The target is the fetuin-A-type cystatin domain of mouse alpha-2-HS-glycoprotein.

Target sequence: KLCPRCPLLTPFNDTNVVHTVNTALAAFNTQNNGTYFKLVEISRAQNVPLPVSTLVEFVIAATDCTAKEVTDPAKCNLLAEKQHGFCKANLMHNLGGEEVSVACKLF

Starting minibinder: QKLSEKERKEAFKNFRKIWNIIMEKVGPSGKVTIEYGDYEYDFEYNYFEEEDGSEFFELRFRIFKIEHN

In silico complex, binder last:
Amino acid sequence: KLCPRCPLLTPFNDTNVVHTVNTALAAFNTQNNGTYFKLVEISRAQNVPLPVSTLVEFVIAATDCTAKEVTDPAKCNLLAEKQHGFCKANLMHNLGGEEVSVACKLF
Amino acid sequence: QKLSEKERKEAFKNFRKIWNIIMEKVGPSGKVTIEYGDYEYDFEYNYFEEEDGSEFFELRFRIFKIEHN
């Protein structure tokens, strides 16, 4: 009934998925001295058991806010001809801590 | 040991405070370890610009709670 060779994908509203995307995007925006980017959509999500981690792929796009000045992201609007990006992120729980990686390509 | 939700929020708030120090040390690419508050931060950063003008950003950080006794 299930495809035994297919990956088990995680719903995009999963708590770990949402947390991972939010953490990765916040880290990206914190290191970014320019435009503030918002999440457009999550395109892939997977919780994995070994090592315990959450893998996400998501699309971001530039807004009319500056990353250093934003206080209320809900008020930032996507730009009409916006720079966008594709990000892959991983949140892992390691011995003694938490590890987050995010890699984004902007176009 | 996993960080709790409260600990993670605290650690991330601290991350913003030390960001300028991190970027001064790593430049366009590099890694650094910083202790701040109750946490240790290992940070790696890489930036590339491709010939077509697209930009690539890679960031990896690890947060450990420092045990006090």
């Amino acid at each position: 009934k299930l495809c035994p060779r297919c990956p088990l994908l995680t719903p995009f509203n999963d708590t770990n998925v949402v947390h991972t995307v939010n953490t990765a995007l916040a880290a990206f925006n914190t290191q970014n001295n320019g435009t503030y980017f918002k999440l457009v959509e999550i395109s892939r999500a997977q919780n994995v058991p070994l090592p315990v981690s959450t893998l996400v792929e998501f699309v971001i796009a530039a807004t009319d806010c500056t990353a250093k000045e934003v206080t209320d992201p809900a008020k930032c609007n996507l730009l009409a001809e916006k720079q966008h990006g594709f990000c892959k992120a991983n949140l892992m729980h390691n011995l003694g801590g938490e590890e987050v990686s995010v890699a984004c390509k902007l176009f | 040991q996993k960080l709790s939700e409260k600990e993670r929020k605290e650690a991330f708030k601290n991350f913003r405070k030390i960001w300028n120090i991190i970027m001064e040390k790593v430049g366009p690419s590099g890694k650094v370890t910083i202790e701040y508050g109750d946490y240790e931060y290992d940070f790696e950063y890489n930036y590339f610009e491709e010939e077509d003008g697209s930009e690539f950003f890679e960031l990896r950080f690890r947060i450990f709670k420092i045990e006090h006794n």

All structures and binding outcomes here are computed, and none comes from an experiment.

The first design, p.Phe56Leu/p.Phe57Glu/p.Phe64Gln, is predicted to diminish binding, so the starting sequence remains the baseline. Originally, binder Phe56 touches target Ala103, Phe57 lies against target Phe28, Gln31 and Leu106, and Phe64 covers target Gly96 and Gly97. The variant cannot be placed reliably. A charge in the largely nonpolar surroundings of position 57 is a plausible cause, though the changes are not separated.

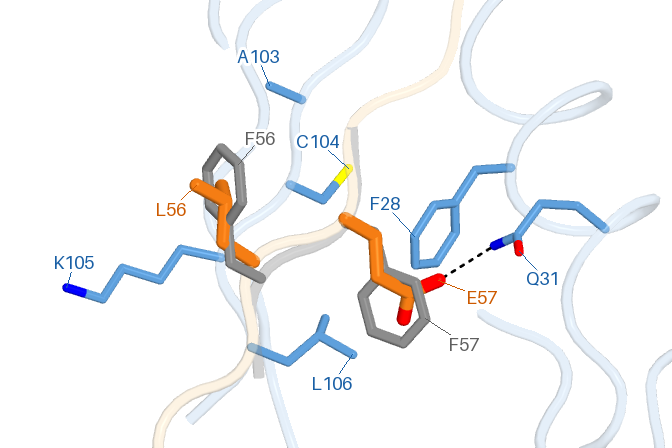
Changes p.Phe57Glu/p.Phe56Leu near target Phe28, Gln31, Ala103 and Leu106, with old side chains gray, new ones orange and target residues blue. Throughout, dashed lines are the polar contacts of just the one model drawn; some don't hold up in repeat predictions, and the text doesn't count them.

With p.Lys2Tyr/p.Met23Arg/p.Phe56Ile, the modelled interaction gets slightly stronger, and all three changes are kept. In the binder's opening loop, Tyr2 extends lysine's contact with target His93 to Asn94 and Leu95. On the helix, where methionine had no steady partner, Arg23 hydrogen-bonds to the target's Thr30 backbone and touches Asn33. Binder residue 56 shifts from target Ala103 to Lys105.

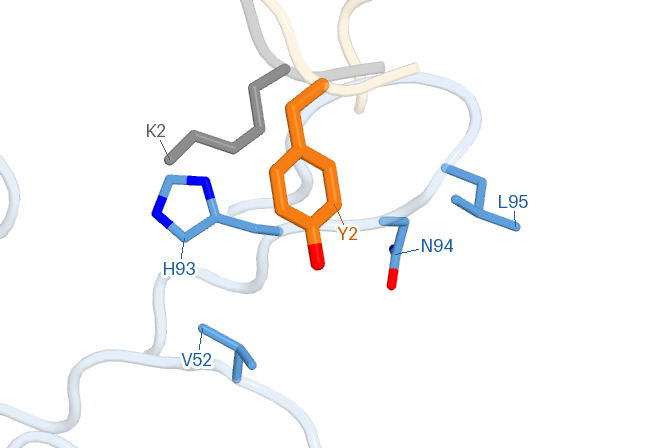
Change p.Lys2Tyr beside target His93, Asn94 and Leu95.

Next, p.Leu59Ser is predicted to boost binding and joins the baseline. This residue in the binder's third strand keeps its backbone hydrogen bond to target Val102 but gives up packing against Ala27 and Val102. Meanwhile, binder Asn46 and Phe57 gain contacts with target Gln31. A smaller side chain may let its neighbours settle closer.

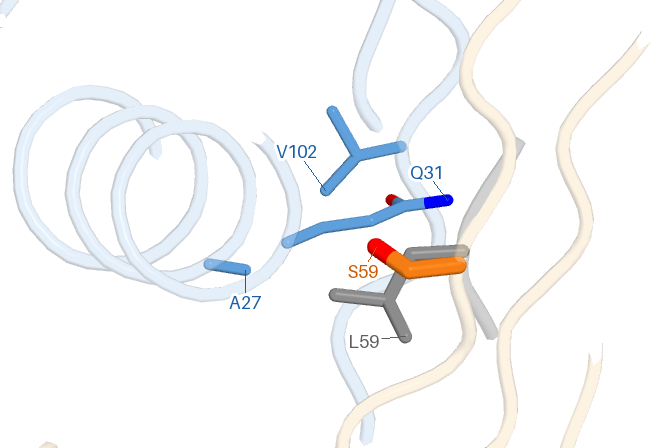
Change p.Leu59Ser with target Ala27, Gln31 and Val102.

The change p.Arg8Tyr leaves predicted binding about level and is not kept. From the binder helix, arginine hydrogen-bonds to target Asn16, touches His19 and forms a salt bridge with Glu98. Tyrosine rests against target His19, Thr23 and Glu98 and hydrogen-bonds to Glu98, apparently an even exchange.

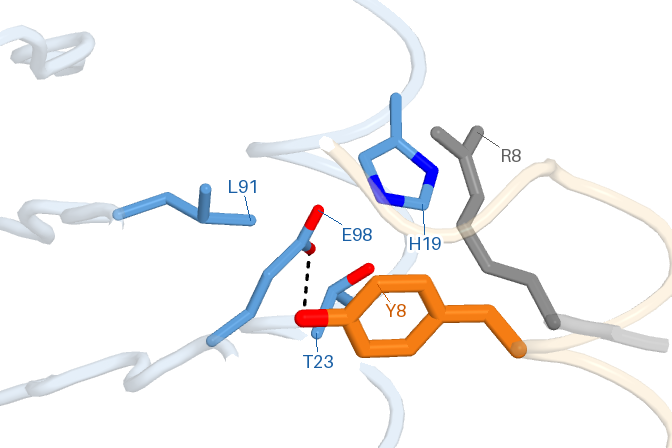
Change p.Arg8Tyr near target His19, Thr23 and Glu98, with the old binder overlaid on the new pose.

For p.Leu3Asn/p.Trp19Asn/p.Glu55Trp, the modelled interaction gets weaker, and the baseline stands. Binder Leu3 lies along target Gly96, Gly97 and Glu98, whereas asparagine only grazes His93. Binder Asn19 adds a hydrogen bond to target Thr30, and Trp55 adds packing against target Leu106. The lost leucine contacts may outweigh these gains.

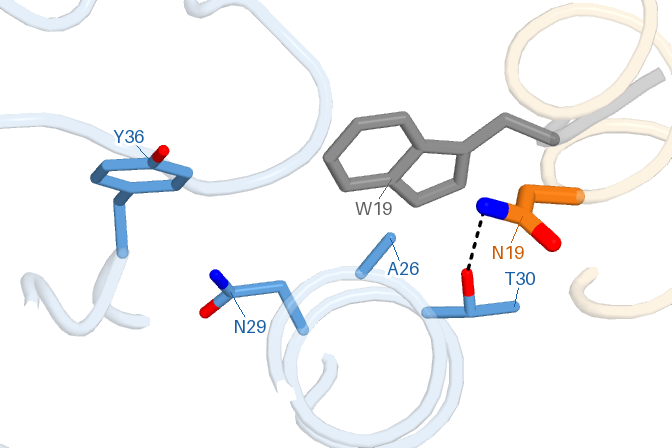
Change p.Trp19Asn beside target Ala26, Asn29 and Thr30.

The design p.Phe12Leu/p.Trp19Ala/p.Phe61Leu is predicted to boost binding greatly and becomes the baseline. Binder Leu12 retains target Asn22 and Thr23 but releases Ala26, and Ala19 still meets target Thr30. Binder Leu61 leaves target Thr23 while keeping its backbone bond to Val100. Elsewhere, binder Phe15 gains target Ala27, and Arg23 gains target Ala67. Trimming aromatic bulk may improve the fit against the target helix, but no single change can take the credit.

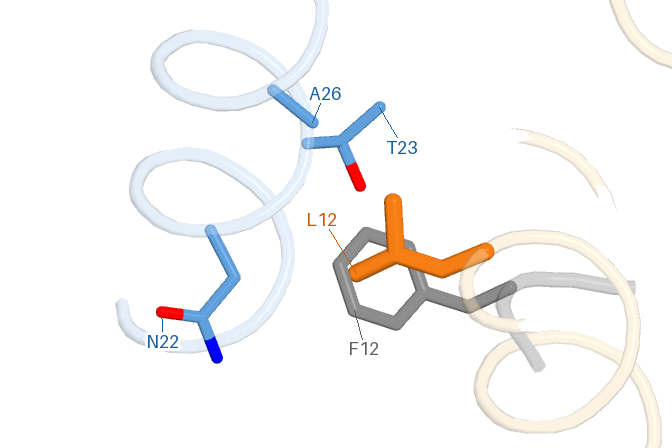
Change p.Phe12Leu with target Asn22, Thr23 and Ala26.

Predicted binding holds steady with p.Arg23Leu/p.Tyr45Thr/p.Glu55Tyr, which is set aside. Binder Leu23 loses arginine's hydrogen bond to the target's Asn29 backbone but still touches Thr30 and Asn33, exchanging Ala67 for Lys68. Binder Thr45 stays against target Gln31, while Tyr55 loses the backbone bond to target Leu106. Gains and losses could be cancelling.

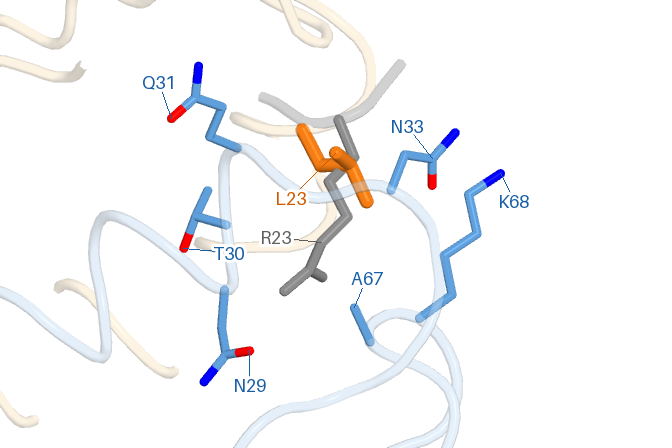
Change p.Arg23Leu among target Asn29, Thr30, Asn33, Ala67 and Lys68.

Introducing p.Gln1Asn/p.Tyr2Phe/p.Glu5Lys makes little difference to the modelled interaction, so the baseline stays. Binder residue 1 keeps its backbone bond to target Gly96, Phe2 touches target His93 and now Asn94, and residue 5 still meets target Thr15. These contacts seem to tolerate the substitutions.

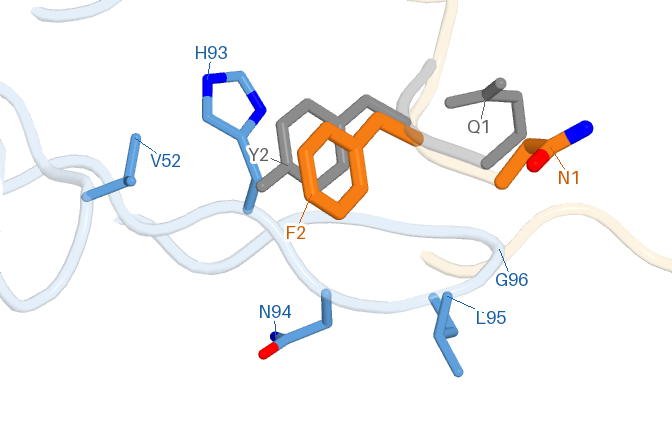
Changes p.Gln1Asn/p.Tyr2Phe near target His93, Asn94 and Gly96.

The combination p.Arg23Met/p.Leu61Phe/p.Phe64Lys is predicted to diminish binding and is dropped. Binder Met23 loses the hydrogen bond to target Asn29, although its backbone bonds to Asn33. Binder Phe61 regains target Thr23, and Lys64 only brushes the target segment around Gly97, where phenylalanine rested. Renewed bulk at position 61 might contribute, but this design does not isolate it.

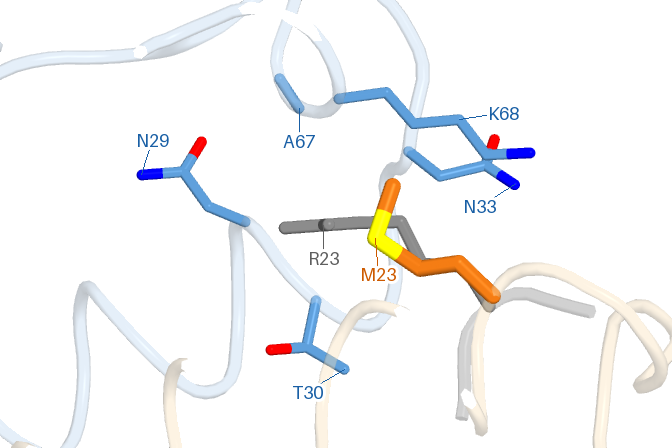
Change p.Arg23Met with target Asn29, Thr30, Asn33 and Lys68.

With p.Tyr45Ala alone, the modelled interaction gets stronger, and the change is carried forward. Both side chains touch target Gln31 from the binder's second strand. The gains lie elsewhere: binder Asn20 reaches target Lys68, Arg23 bonds to the target's Asn32 backbone, and the Pro28 backbone bonds to target Gln31. Removing the ring probably allows a closer approach.

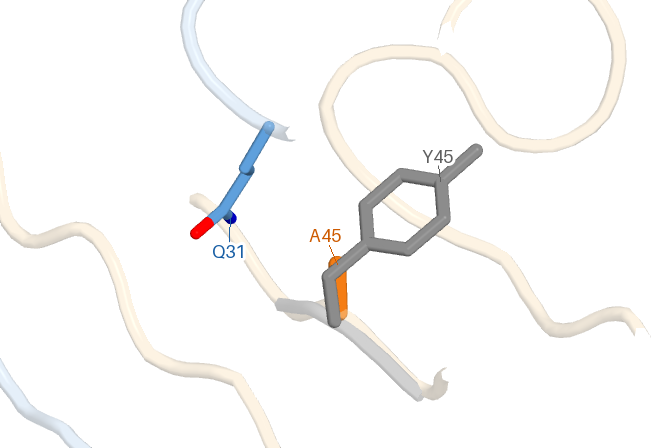
Change p.Tyr45Ala beside target Gln31.

The design p.Pro28His/p.Glu55Tyr/p.Phe57Thr is predicted to diminish binding and is not retained. All three binder positions keep their backbone hydrogen bonds. Thr57 even adds a bond to target Cys104, but it loses phenylalanine's packing against target Asn32 and Leu106. This suggests that a large ring is useful here.

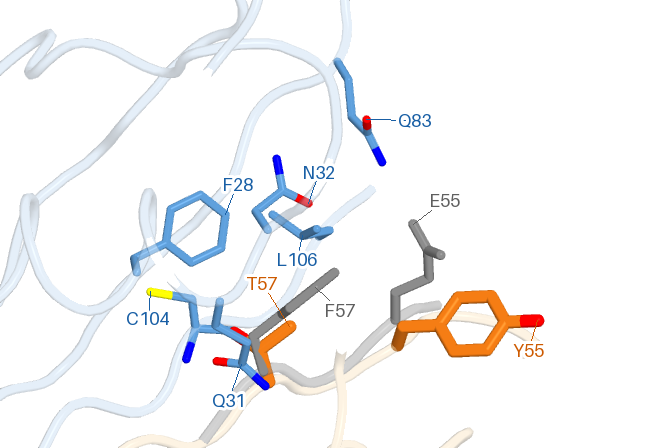
Changes p.Phe57Thr/p.Glu55Tyr among target Phe28, Gln31, Asn32, Cys104 and Leu106.

After p.Ile22Glu/p.Arg23Leu/p.Ser54Phe, the modelled interaction gets much weaker, leaving the baseline in place. Beforehand, binder Ile22 touches target Thr30, Arg23 bonds to the target backbone at Asn29, Thr30 and Asn32, and Ser54 meets target Lys105. Afterwards, no dependable arrangement emerges. Leu23 appeared in an earlier neutral design, so suspicion falls on the charge at 22 or the bulk at 54, though arginine may matter more in this baseline.

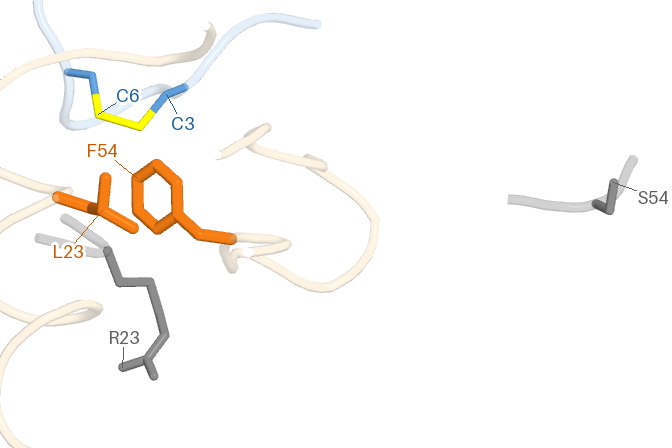
Changes p.Arg23Leu/p.Ser54Phe with target Cys3 and Cys6, the old binder overlaid on the new pose.

On its own, p.Glu55Trp is predicted to diminish binding slightly and is left out. Binder Glu55 pairs with the backbone of target Leu106, whereas tryptophan merely skims Cys104 through Leu106. Tryptophan kept that bond in an earlier design, so any loosening of the strand seems to depend on its surroundings.

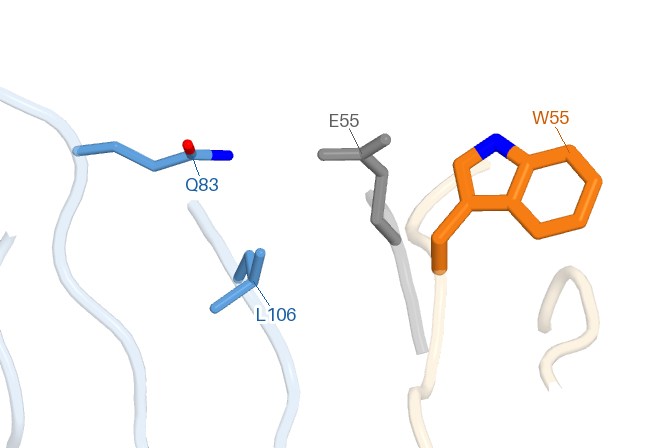
Change p.Glu55Trp near target Gln83 and Leu106.

With p.Tyr2Lys/p.Arg8Ile/p.Phe64Arg, the modelled interaction gets weaker, and the changes are discarded. Binder Lys2 keeps target His93 but loses Val52 and Asn94. Binder Ile8 retains target His19 but loses Glu98 and the hydrogen bond to Asn16. Position 64 hardly engages the target either way, making the other two changes likelier causes.

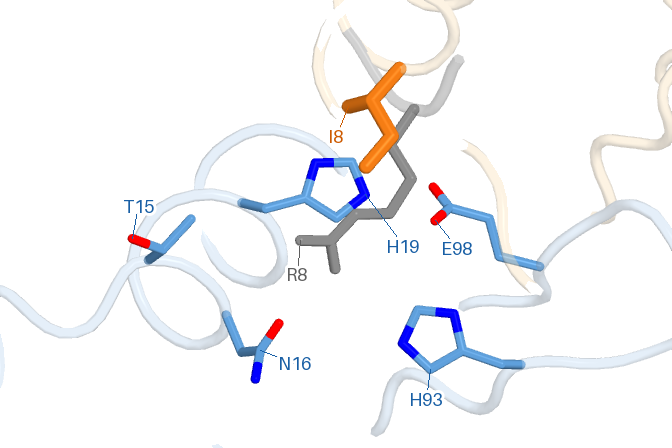
Change p.Arg8Ile with target Asn16, His19 and Glu98.

The best design overall carries p.Lys2Tyr/p.Phe12Leu/p.Trp19Ala/p.Met23Arg/p.Tyr45Ala/p.Phe56Ile/p.Leu59Ser/p.Phe61Leu. Its interface is modelled confidently, and it is predicted to bind far more strongly than the start.

Final sequence: QYLSEKERKEALKNFRKIANIIREKVGPSGKVTIEYGDYEYDFEANYFEEEDGSEIFESRLRIFKIEHN

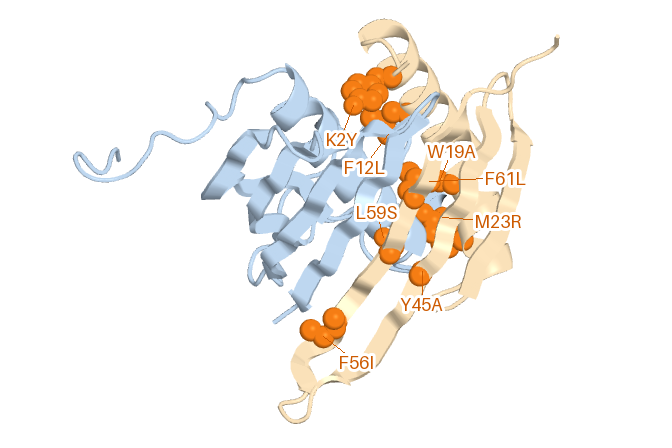
The whole final complex, with the target pale blue, the binder pale orange and side chains that differ from the start as orange spheres.

The predictions favor a binder whose third strand pairs with the target backbone, with positions 55, 57, 59, 61 and 63 bonding to target Leu106, Cys104, Val102, Val100 and Glu98. Facing the target helix, they favor modest side chains: serine at 59, alanine at 45 and, as a group, leucines at 12 and 61 with alanine at 19. Larger residues appear useful elsewhere in the binder: phenylalanine at 57, an aromatic at 2, leucine at 3, arginine or tyrosine at 8 to reach target Glu98, and perhaps arginine at 23 to bond to the target backbone. Avoid restoring bulk at 45 or 59, or placing tryptophan at 55. Less certainly, since these changes came in combinations, avoid polar residues at 3 or 57, and glutamate at 22 together with leucine at 23 and phenylalanine at 54.